# Fitting a Nanobody to an Anti-Sigma Factor Antagonist

The most distinctive residue of this site is an arginine: a long, positively charged side chain on a helix, surrounded largely by leucine and other greasy side chains. A binder has to satisfy the charge and cover the grease at once. The target is an anti-sigma factor antagonist from bacteria, a kind of protein that helps control transcription by freeing sigma factors from their inhibitors. The binder is a nanobody, a single antibody domain of 112 residues.

No laboratory measurement stands behind anything here: the structures and the effects of mutations are all computed. Whether any of these designs really binds is unknown.

Target sequence: MSLQITSSQSDAGVMIKLTGTVDTKTAPDLLLKLTELDLPSLSELKVDMHEMTFMSSAGLRALLFAKQKMDQNSTLIVYGACDGVVDTIKKTGLTQAIVISEE

Starting nanobody: EVQLVESGGGLVQAGGSLRLSCVASGIISDNVIYAWYRQPPGNERDWVATIFGSLKFYADSVKGRFTVSRDNAKNTLYLQMNSLEPEDTATYYCWDSLYDIWGQGTLVTVSS

Co-folded model of the target and the binder:
């Protein structure tokens, strides 16, 4: 239903925290937040999903858009993703673009 | 509303090549995840390749032999399959993540 996005920056990279739901209505907000980052300059983008209840394919497309704009030696890492999100990333072969952290 | 139609399957000898096509009735976009899957006889559907913009990903079993591509002007996705092996025998399906739709499939048979 709703999505709250917070970000923090450190010398290592950027961490964004997602609270709520990423669906067709909220995925544009995620995409907008990601495009506000200086993606080509990031070595690392961390996405904390511990407070997320659901992510649709629109959310995955937003993450892939970000990865496409990042340097190819950079890392996009997701934390705390629920089983449904993890299963979708694995079944579509996106583990080659998105690192899934067990932490 | 939007439909995907696979074609290009057939019988081919081991070591041969085929190019599969997936024609969409709608618009093919760089901002949509498209994928190819295959279902071997009597088995579950397995992931083969994914394309999103400039990003392309392949299952380990097909890396170096298969190439996925997209022609937006023709609303068509392609799967170029080289060095085919008998274990590549399957019905191949394309998938559109935006509408969560599949094509009807095209059968590829690789004889030894």

Residues are counted sequentially along each chain, not by an antibody numbering scheme. The arginine is target Arg61. In the starting model, the nanobody's Phe52 in CDR2 packs against it and target Leu64, which also meets Ile33 of CDR1. Further along CDR2, Phe57 covers target Leu94, Gln96 and Ala97. The side chains of Tyr37, Trp47 and Thr50 hydrogen-bond to the target's backbone at Lys91 and Thr92, while the nanobody's own backbone at Ser54 and Tyr58 reaches target Gln68 and Gln96. Trp95 of CDR3 packs on Thr92.

Each round below is compared with the reference, the best design so far.

## Round 1: Phenylalanine 52 to aspartate

Phenylalanine 52 to aspartate, in CDR2, is expected to reduce affinity, so the reference stays as it is. The original ring packs on target Arg61 and Leu64. Aspartate still touches both and adds a salt bridge to Arg61, but Ile33 loses its packing on Leu64 and Ser54 loses its backbone hydrogen bond to Gln68. The likely reason is that a small charged group is a poor substitute for an aromatic ring beside leucine, even with an arginine in reach.

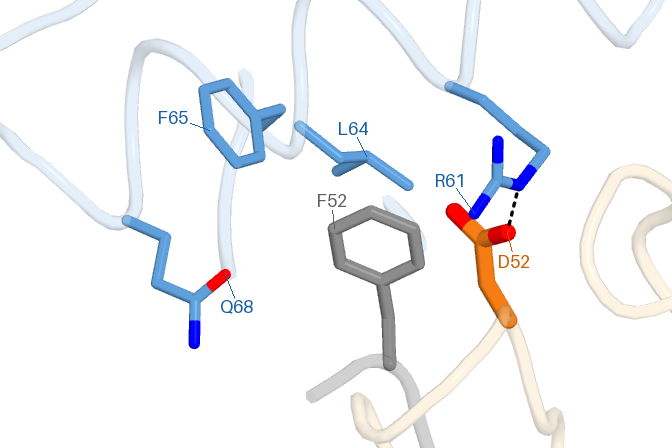
Phenylalanine 52 to aspartate, with target residues Arg61, Leu64, Phe65 and Gln68; the old side chain is gray, the new one orange and the target blue. These views use one predicted model apiece and draw its polar contacts as dashes; the discussion ignores those that don't recur across predictions.

## Round 2: Leucine 98 to isoleucine

Leucine 98 to isoleucine, in CDR3, leaves predicted affinity about where it was, and the reference keeps its leucine. Both side chains only graze target Arg61. They are also similar in size and equally greasy, which probably explains why so little changes.

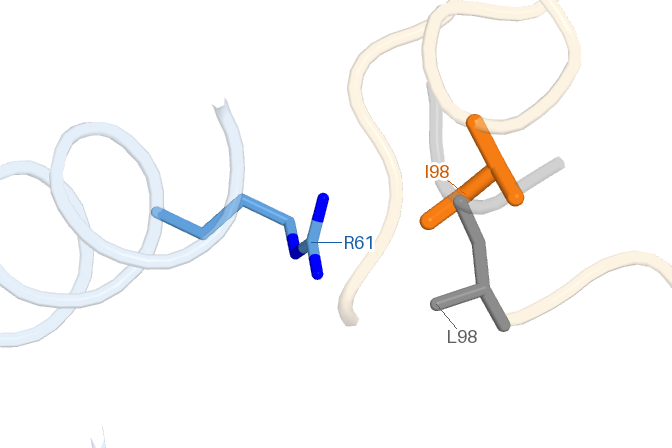
Leucine 98 to isoleucine, with target residue Arg61.

## Round 3: Tyrosine 58 to arginine

Tyrosine 58 to arginine, near the end of CDR2, is expected to make no real difference; the reference is unchanged. The contact here is a hydrogen bond from the nanobody's backbone to target Gln96, and it survives the swap. Since neither side chain makes a recorded contact of its own, even a change this large in charge and shape appears to matter little.

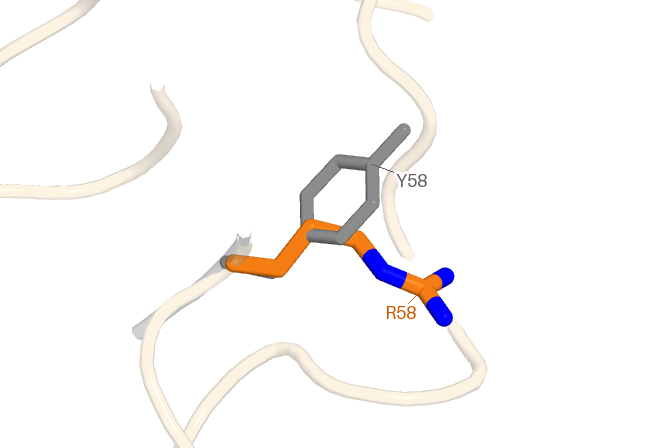
Tyrosine 58 to arginine, where no target residue is close enough to be drawn.

## Round 4: Serine 97 to glutamine

With serine 97 to glutamine, in CDR3, the modelled interface improves, and glutamine 97 is carried into the reference. Serine has no steady contact with the target. Glutamine comes near target Ser57 and Arg61, though only loosely. Its longer polar side chain may suit this polar, charged corner better, but contacts this light don't fully account for the gain.

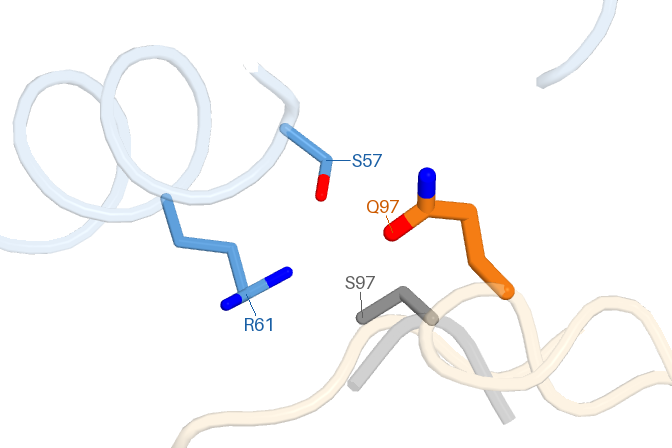
Serine 97 to glutamine, with target residues Ser57 and Arg61.

## Round 5: Threonine 50 to tyrosine

Threonine 50 to tyrosine, in CDR2, is expected to hurt affinity badly, and the reference keeps threonine. Threonine's side chain hydrogen-bonds to the target's backbone at Thr92. With tyrosine, the model doesn't settle on a trustworthy placement, so there are no new contacts to interpret. Tyrosine's much greater bulk is a plausible cause.

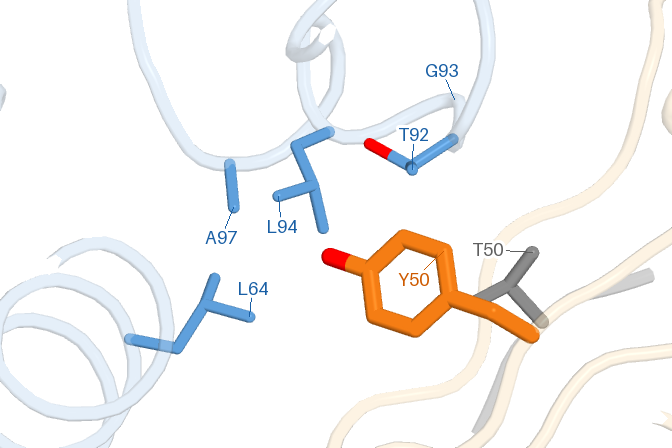
Threonine 50 to tyrosine, with target residues Leu64, Thr92, Gly93, Leu94 and Ala97.

## Round 6: Phenylalanine 57 to glycine

Phenylalanine 57 to glycine, in CDR2, is predicted to weaken binding, and the reference is kept. The ring packs on target Leu94, Gln96 and Ala97; glycine leaves only a faint touch on Gln96. Nearby, Leu55 gains packing on Lys67 while Ser54 loses its packing on Gln68. Glycine has no side chain to cover the surface, which probably costs more than the new Leu55 contact returns.

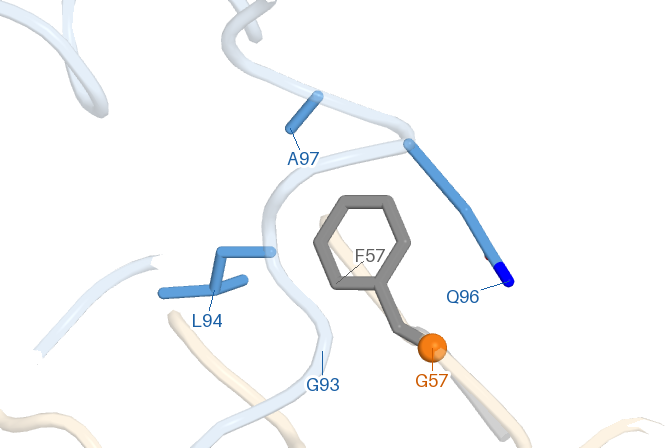
Phenylalanine 57 to glycine, with target residues Gly93, Leu94, Gln96 and Ala97.

## Round 7: Phenylalanine 57 to alanine

Phenylalanine 57 to alanine, at the same position, is expected to enhance affinity, and alanine 57 joins the reference. Alanine packs only on target Gln96, giving up Leu94 and Ala97. Its neighbours take up some of the work: Ile33 now packs on Leu94, and Thr50 on both Thr92 and Leu94, although Ser54 again loses its packing on Gln68. A small side chain that still offers some grease may leave these neighbours room to settle.

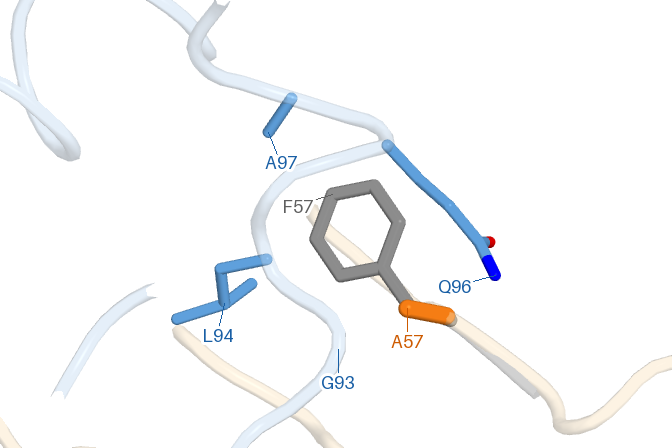
Phenylalanine 57 to alanine, with target residues Gly93, Leu94, Gln96 and Ala97.

## Round 8: Threonine 50 to valine, glycine 53 to leucine, lysine 56 to glutamine

Threonine 50 to valine, glycine 53 to leucine and lysine 56 to glutamine, all in CDR2, together make the modelled interface deteriorate sharply. None is kept. Valine still packs on target Leu94 but loses threonine's hydrogen bond to the Thr92 backbone. Leucine 53 gains packing on Phe65 and Gln68, while Ser54 loses its backbone hydrogen bond to Gln68. Lysine 56 gives up only a faint touch on Gln96. Valine cannot replace the hydrogen bond of threonine's hydroxyl, a likely part of the cost, but the three effects can't be separated.

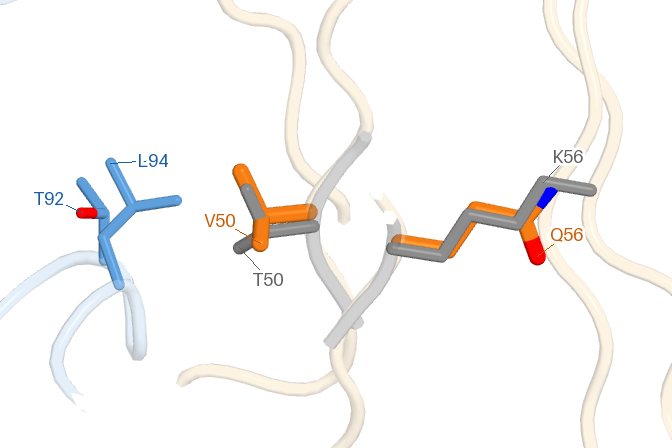
Threonine 50 to valine and lysine 56 to glutamine, with target residues Thr92 and Leu94.

## Round 9: Serine 54 to arginine

Serine 54 to arginine, in CDR2, scarcely moves the predicted affinity, and serine remains in the reference. The nanobody's backbone keeps its hydrogen bond to target Gln68. Serine's side chain also bonds to Gln68, whereas arginine packs on that residue and hydrogen-bonds to the target's backbone at Gln68 and Met70. The new contacts seem merely to stand in for the old one.

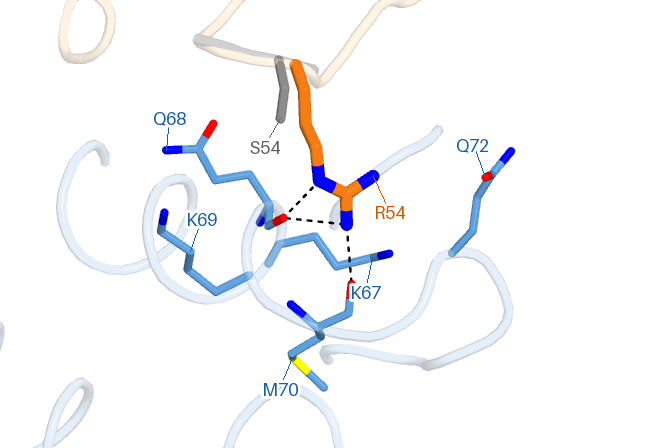
Serine 54 to arginine, with target residues Lys67, Gln68, Lys69, Met70 and Gln72.

## Round 10: Asparagine 31 to glutamine, glycine 53 to leucine, lysine 56 to threonine

Asparagine 31 to glutamine in CDR1, with glycine 53 to leucine and lysine 56 to threonine in CDR2, is expected to reduce affinity by a wide margin. The reference is untouched. Position 31 keeps its backbone hydrogen bond to target Arg61, and position 56 still only brushes Gln96. Leucine 53 again packs on Phe65 and Gln68, and again the backbone bond from Ser54 to Gln68 disappears. The greasy side chain at 53 is a suspect, though this trio doesn't isolate it.

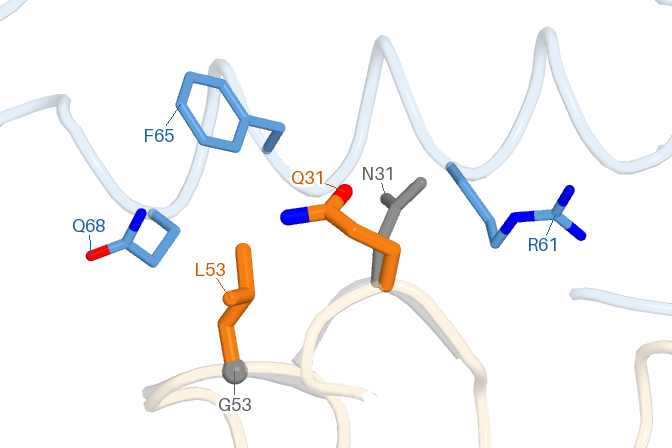
Asparagine 31 to glutamine and glycine 53 to leucine, with target residues Arg61, Phe65 and Gln68.

## Round 11: Valine 32 to asparagine

Valine 32 to asparagine, in CDR1, is predicted to be neutral, so valine stays for now. Either side chain just skims target Arg61. With so little contact at stake, trading a greasy group for a polar one probably has little to act on.

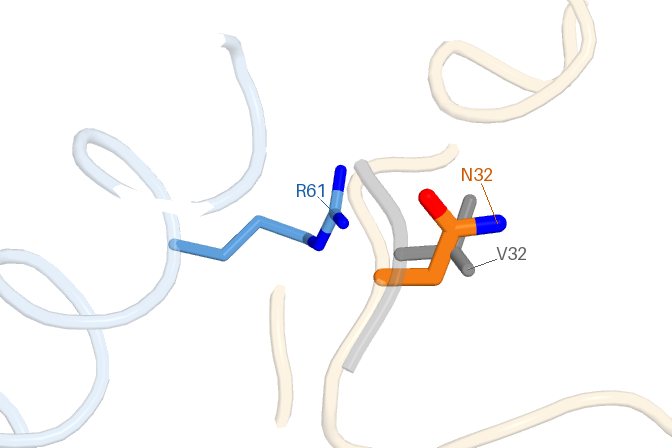
Valine 32 to asparagine, with target residue Arg61.

## Round 12: Asparagine 31 to phenylalanine, valine 32 to asparagine, leucine 98 to isoleucine

Asparagine 31 to phenylalanine and valine 32 to asparagine in CDR1, with leucine 98 to isoleucine in CDR3, are together expected to help, and all three enter the reference. Asparagine 31 offers a backbone hydrogen bond to target Arg61; phenylalanine packs instead on Leu31, Arg61, Ala62 and Phe65 of the target. Isoleucine 98 now packs on Arg61, and Gln97 hydrogen-bonds to it. The other two mutations look neutral when tried alone in earlier references, so the broad greasy contact of phenylalanine 31 is the likeliest source of the gain, but it isn't tested by itself.

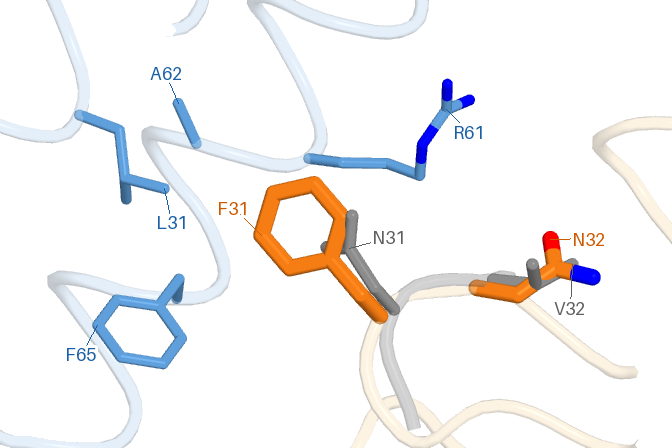
Asparagine 31 to phenylalanine and valine 32 to asparagine, with target residues Leu31, Arg61, Ala62 and Phe65.

## Round 13: Phenylalanine 31 to methionine, glycine 53 to valine, tyrosine 58 to phenylalanine

Phenylalanine 31 to methionine in CDR1, with glycine 53 to valine and tyrosine 58 to phenylalanine in CDR2, is expected to hurt, and the reference holds. Methionine packs on target Arg61 and Phe65 and regains the backbone bond to Arg61, but loses Leu31 and Ala62. Valine 53 packs on Gln68 as Ser54's backbone bond to that residue vanishes. Position 58 keeps its backbone bond to Gln96. Losing the aromatic ring at 31 may contribute, but the share of each mutation is unknown.

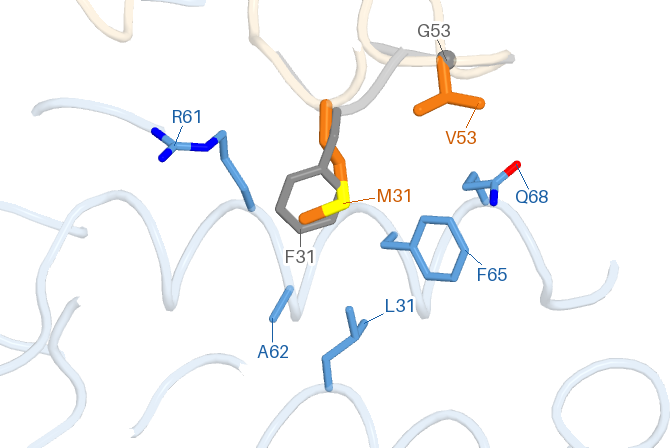
Phenylalanine 31 to methionine and glycine 53 to valine, with target residues Leu31, Arg61, Ala62, Phe65 and Gln68.

## Round 14: Isoleucine 33 to glutamine

Isoleucine 33 to glutamine, in CDR1, is predicted to cost a great deal of affinity, and isoleucine is retained. It packs on target Leu64 and Leu94. The glutamine version yields no placement reliable enough to read contacts from. A polar amide facing two leucines is a probable mismatch.

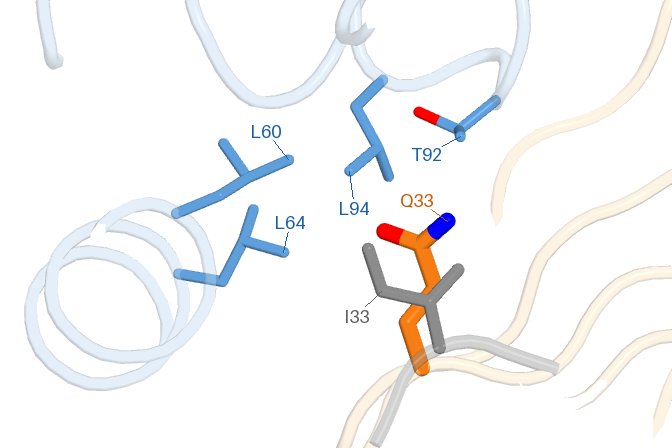
Isoleucine 33 to glutamine, with target residues Leu60, Leu64, Thr92 and Leu94.

## Round 15: Leucine 55 to phenylalanine

After leucine 55 to phenylalanine, in CDR2, the modelled interface is much poorer, so leucine stays. Leucine packs on target Leu64, Lys67 and Gln68. Phenylalanine packs elsewhere, on Leu94, Gln96 and Ala97, while Phe31, Ile33 and Thr50 lose contacts with Ala62, Leu94 and Thr92 respectively. The larger ring probably doesn't fit where leucine does.

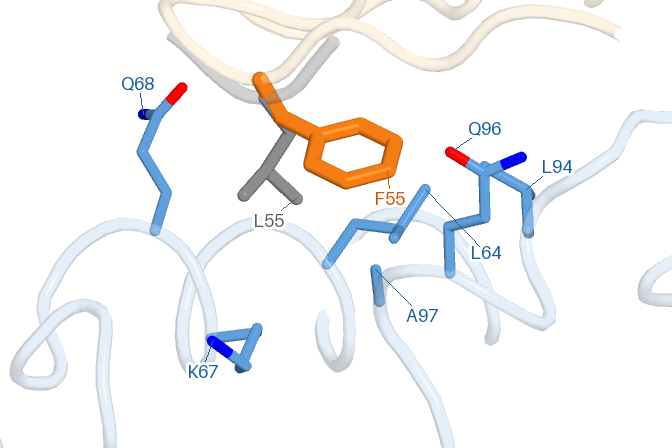
Leucine 55 to phenylalanine, with target residues Leu64, Lys67, Gln68, Leu94, Gln96 and Ala97.

## Round 16: Phenylalanine 31 to tyrosine

Phenylalanine 31 to tyrosine, in CDR1, is expected to leave affinity roughly level, and the reference keeps phenylalanine. Tyrosine still packs on target Leu31, Arg61 and Phe65. It exchanges packing on Ala62 for a side-chain hydrogen bond to that residue's backbone, and Ile33 gains packing on Leu60. Both side chains are aromatic, which may be what counts here.

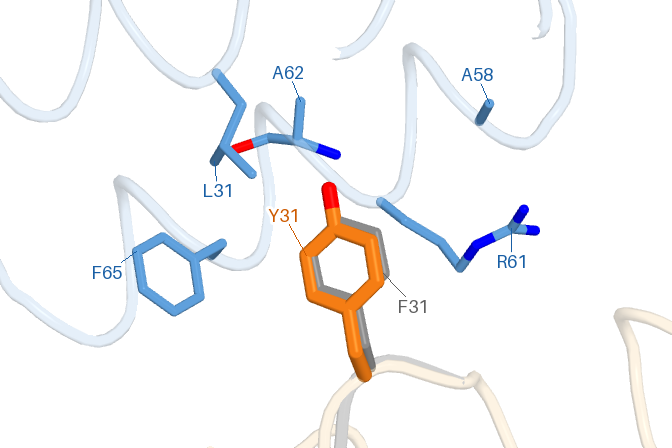
Phenylalanine 31 to tyrosine, with target residues Leu31, Ala58, Arg61, Ala62 and Phe65.

## Round 17: Alanine 57 to phenylalanine, glutamine 97 to serine, isoleucine 98 to leucine

Alanine 57 to phenylalanine in CDR2, with glutamine 97 to serine and isoleucine 98 to leucine in CDR3, is predicted to lower affinity. The reference stands. Phenylalanine 57 packs on target Leu94, Gln96 and Ala97, but Phe31, Ile33 and Thr50 lose contacts with Ala62, Leu94 and Thr92. Serine 97 trades the bond to Arg61 for a backbone bond to Ser57, and leucine 98 merely grazes Arg61. Weaker engagement of that arginine may contribute, but the blame can't be divided.

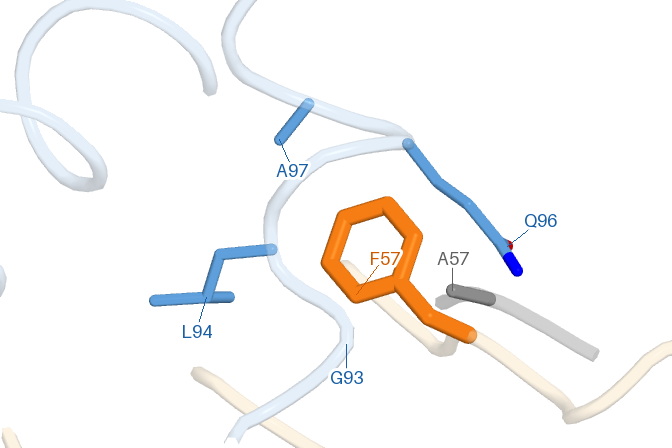
Alanine 57 to phenylalanine, with target residues Gly93, Leu94, Gln96 and Ala97.

## Round 18: Phenylalanine 52 to glutamate

Phenylalanine 52 to glutamate, in CDR2, is expected to reduce affinity severely, and phenylalanine remains. In the current reference the ring packs on target Arg61, Leu64 and Phe65; glutamate keeps only Leu64. As with aspartate, a charged group probably makes a poor replacement for an aromatic one here, and this time no salt bridge to Arg61 appears.

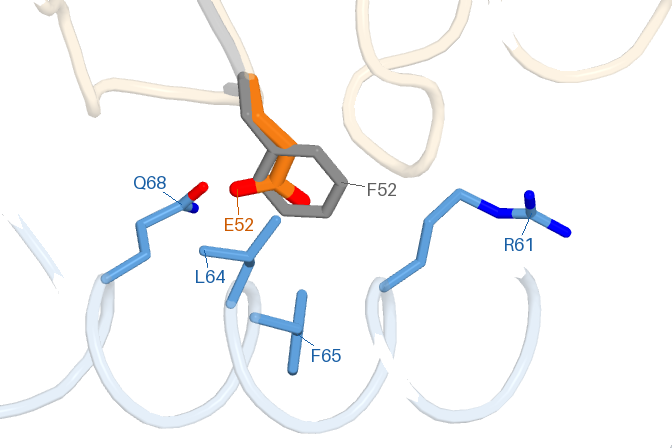
Phenylalanine 52 to glutamate, with target residues Arg61, Leu64, Phe65 and Gln68.

## Round 19: Threonine 50 to glutamine

Threonine 50 to glutamine, in CDR2, is expected to hurt greatly, and threonine is kept. Glutamine preserves the side-chain hydrogen bond to the target's Thr92 backbone, but packs on Gly93 instead of Thr92 and Leu94. Ser54 gains packing on Gln68, yet Tyr37 and Trp47 lose their hydrogen bonds to the backbone of Lys91 and Thr92, and Trp47 its packing on Thr92. The longer side chain probably disturbs a closely fitted spot.

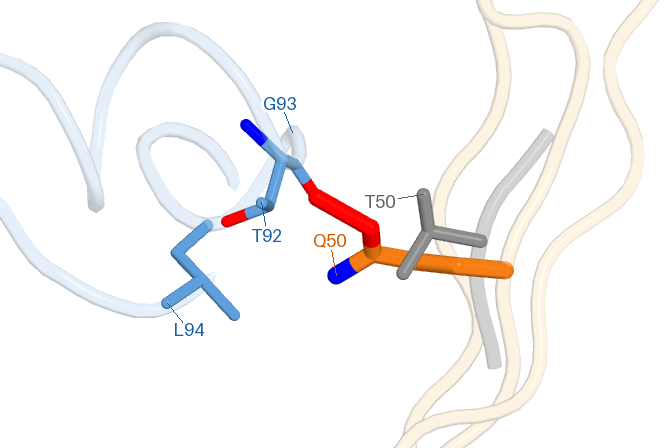
Threonine 50 to glutamine, with target residues Thr92, Gly93 and Leu94.

## The final design

The best design is the reference formed in round 12. It differs from the start by phenylalanine 31, asparagine 32, alanine 57, glutamine 97 and isoleucine 98, and its predicted affinity is far better than the starting nanobody's.

Final nanobody: EVQLVESGGGLVQAGGSLRLSCVASGIISDFNIYAWYRQPPGNERDWVATIFGSLKAYADSVKGRFTVSRDNAKNTLYLQMNSLEPEDTATYYCWDQIYDIWGQGTLVTVSS

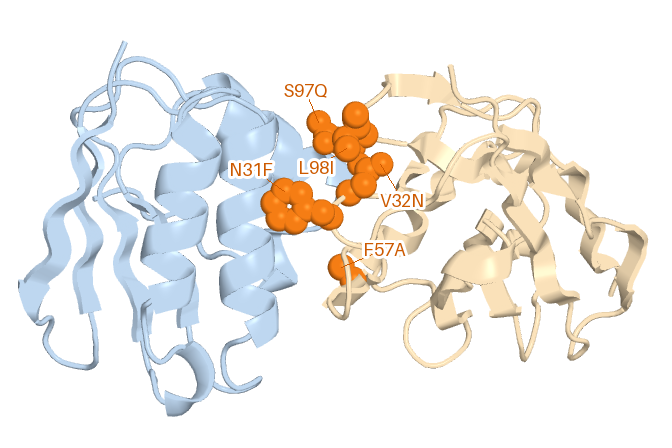
The whole final complex, with the target in pale blue, the nanobody in pale orange and the side chains that differ from the start as orange spheres.

## What this target wants from a binder

The predictions favor greasy side chains over the helix around target Arg61 and Leu64. Position 52 wants phenylalanine, and both acidic replacements are predicted to hurt, so a possible salt bridge to Arg61 is no reason to give up the ring. Position 33 wants a greasy residue such as isoleucine rather than glutamine. An aromatic residue looks favorable at 31: phenylalanine and tyrosine perform alike, though the evidence for phenylalanine over asparagine comes from a combination.

Fit matters as much as grease. Position 55 favors leucine over phenylalanine, and 57 favors alanine over both phenylalanine and glycine. Threonine 50 is best left alone, since tyrosine and glutamine are each predicted to be very harmful, and valine appears only in a harmful group. Glycine 53 also looks worth keeping: every group with leucine or valine there is predicted to do worse and loses Ser54's backbone bond to Gln68, though no round tests the position alone.

Near Arg61, glutamine at 97 is favored over serine, while isoleucine 98 and asparagine 32 seem neutral by themselves. Positions 54 and 58 tolerate arginine, with their backbone bonds intact. Tyr37, Trp47 and Trp95 are never mutated, so their contacts with the target's Lys91 to Gly93 stretch are sensible to preserve, but their individual worth remains untested.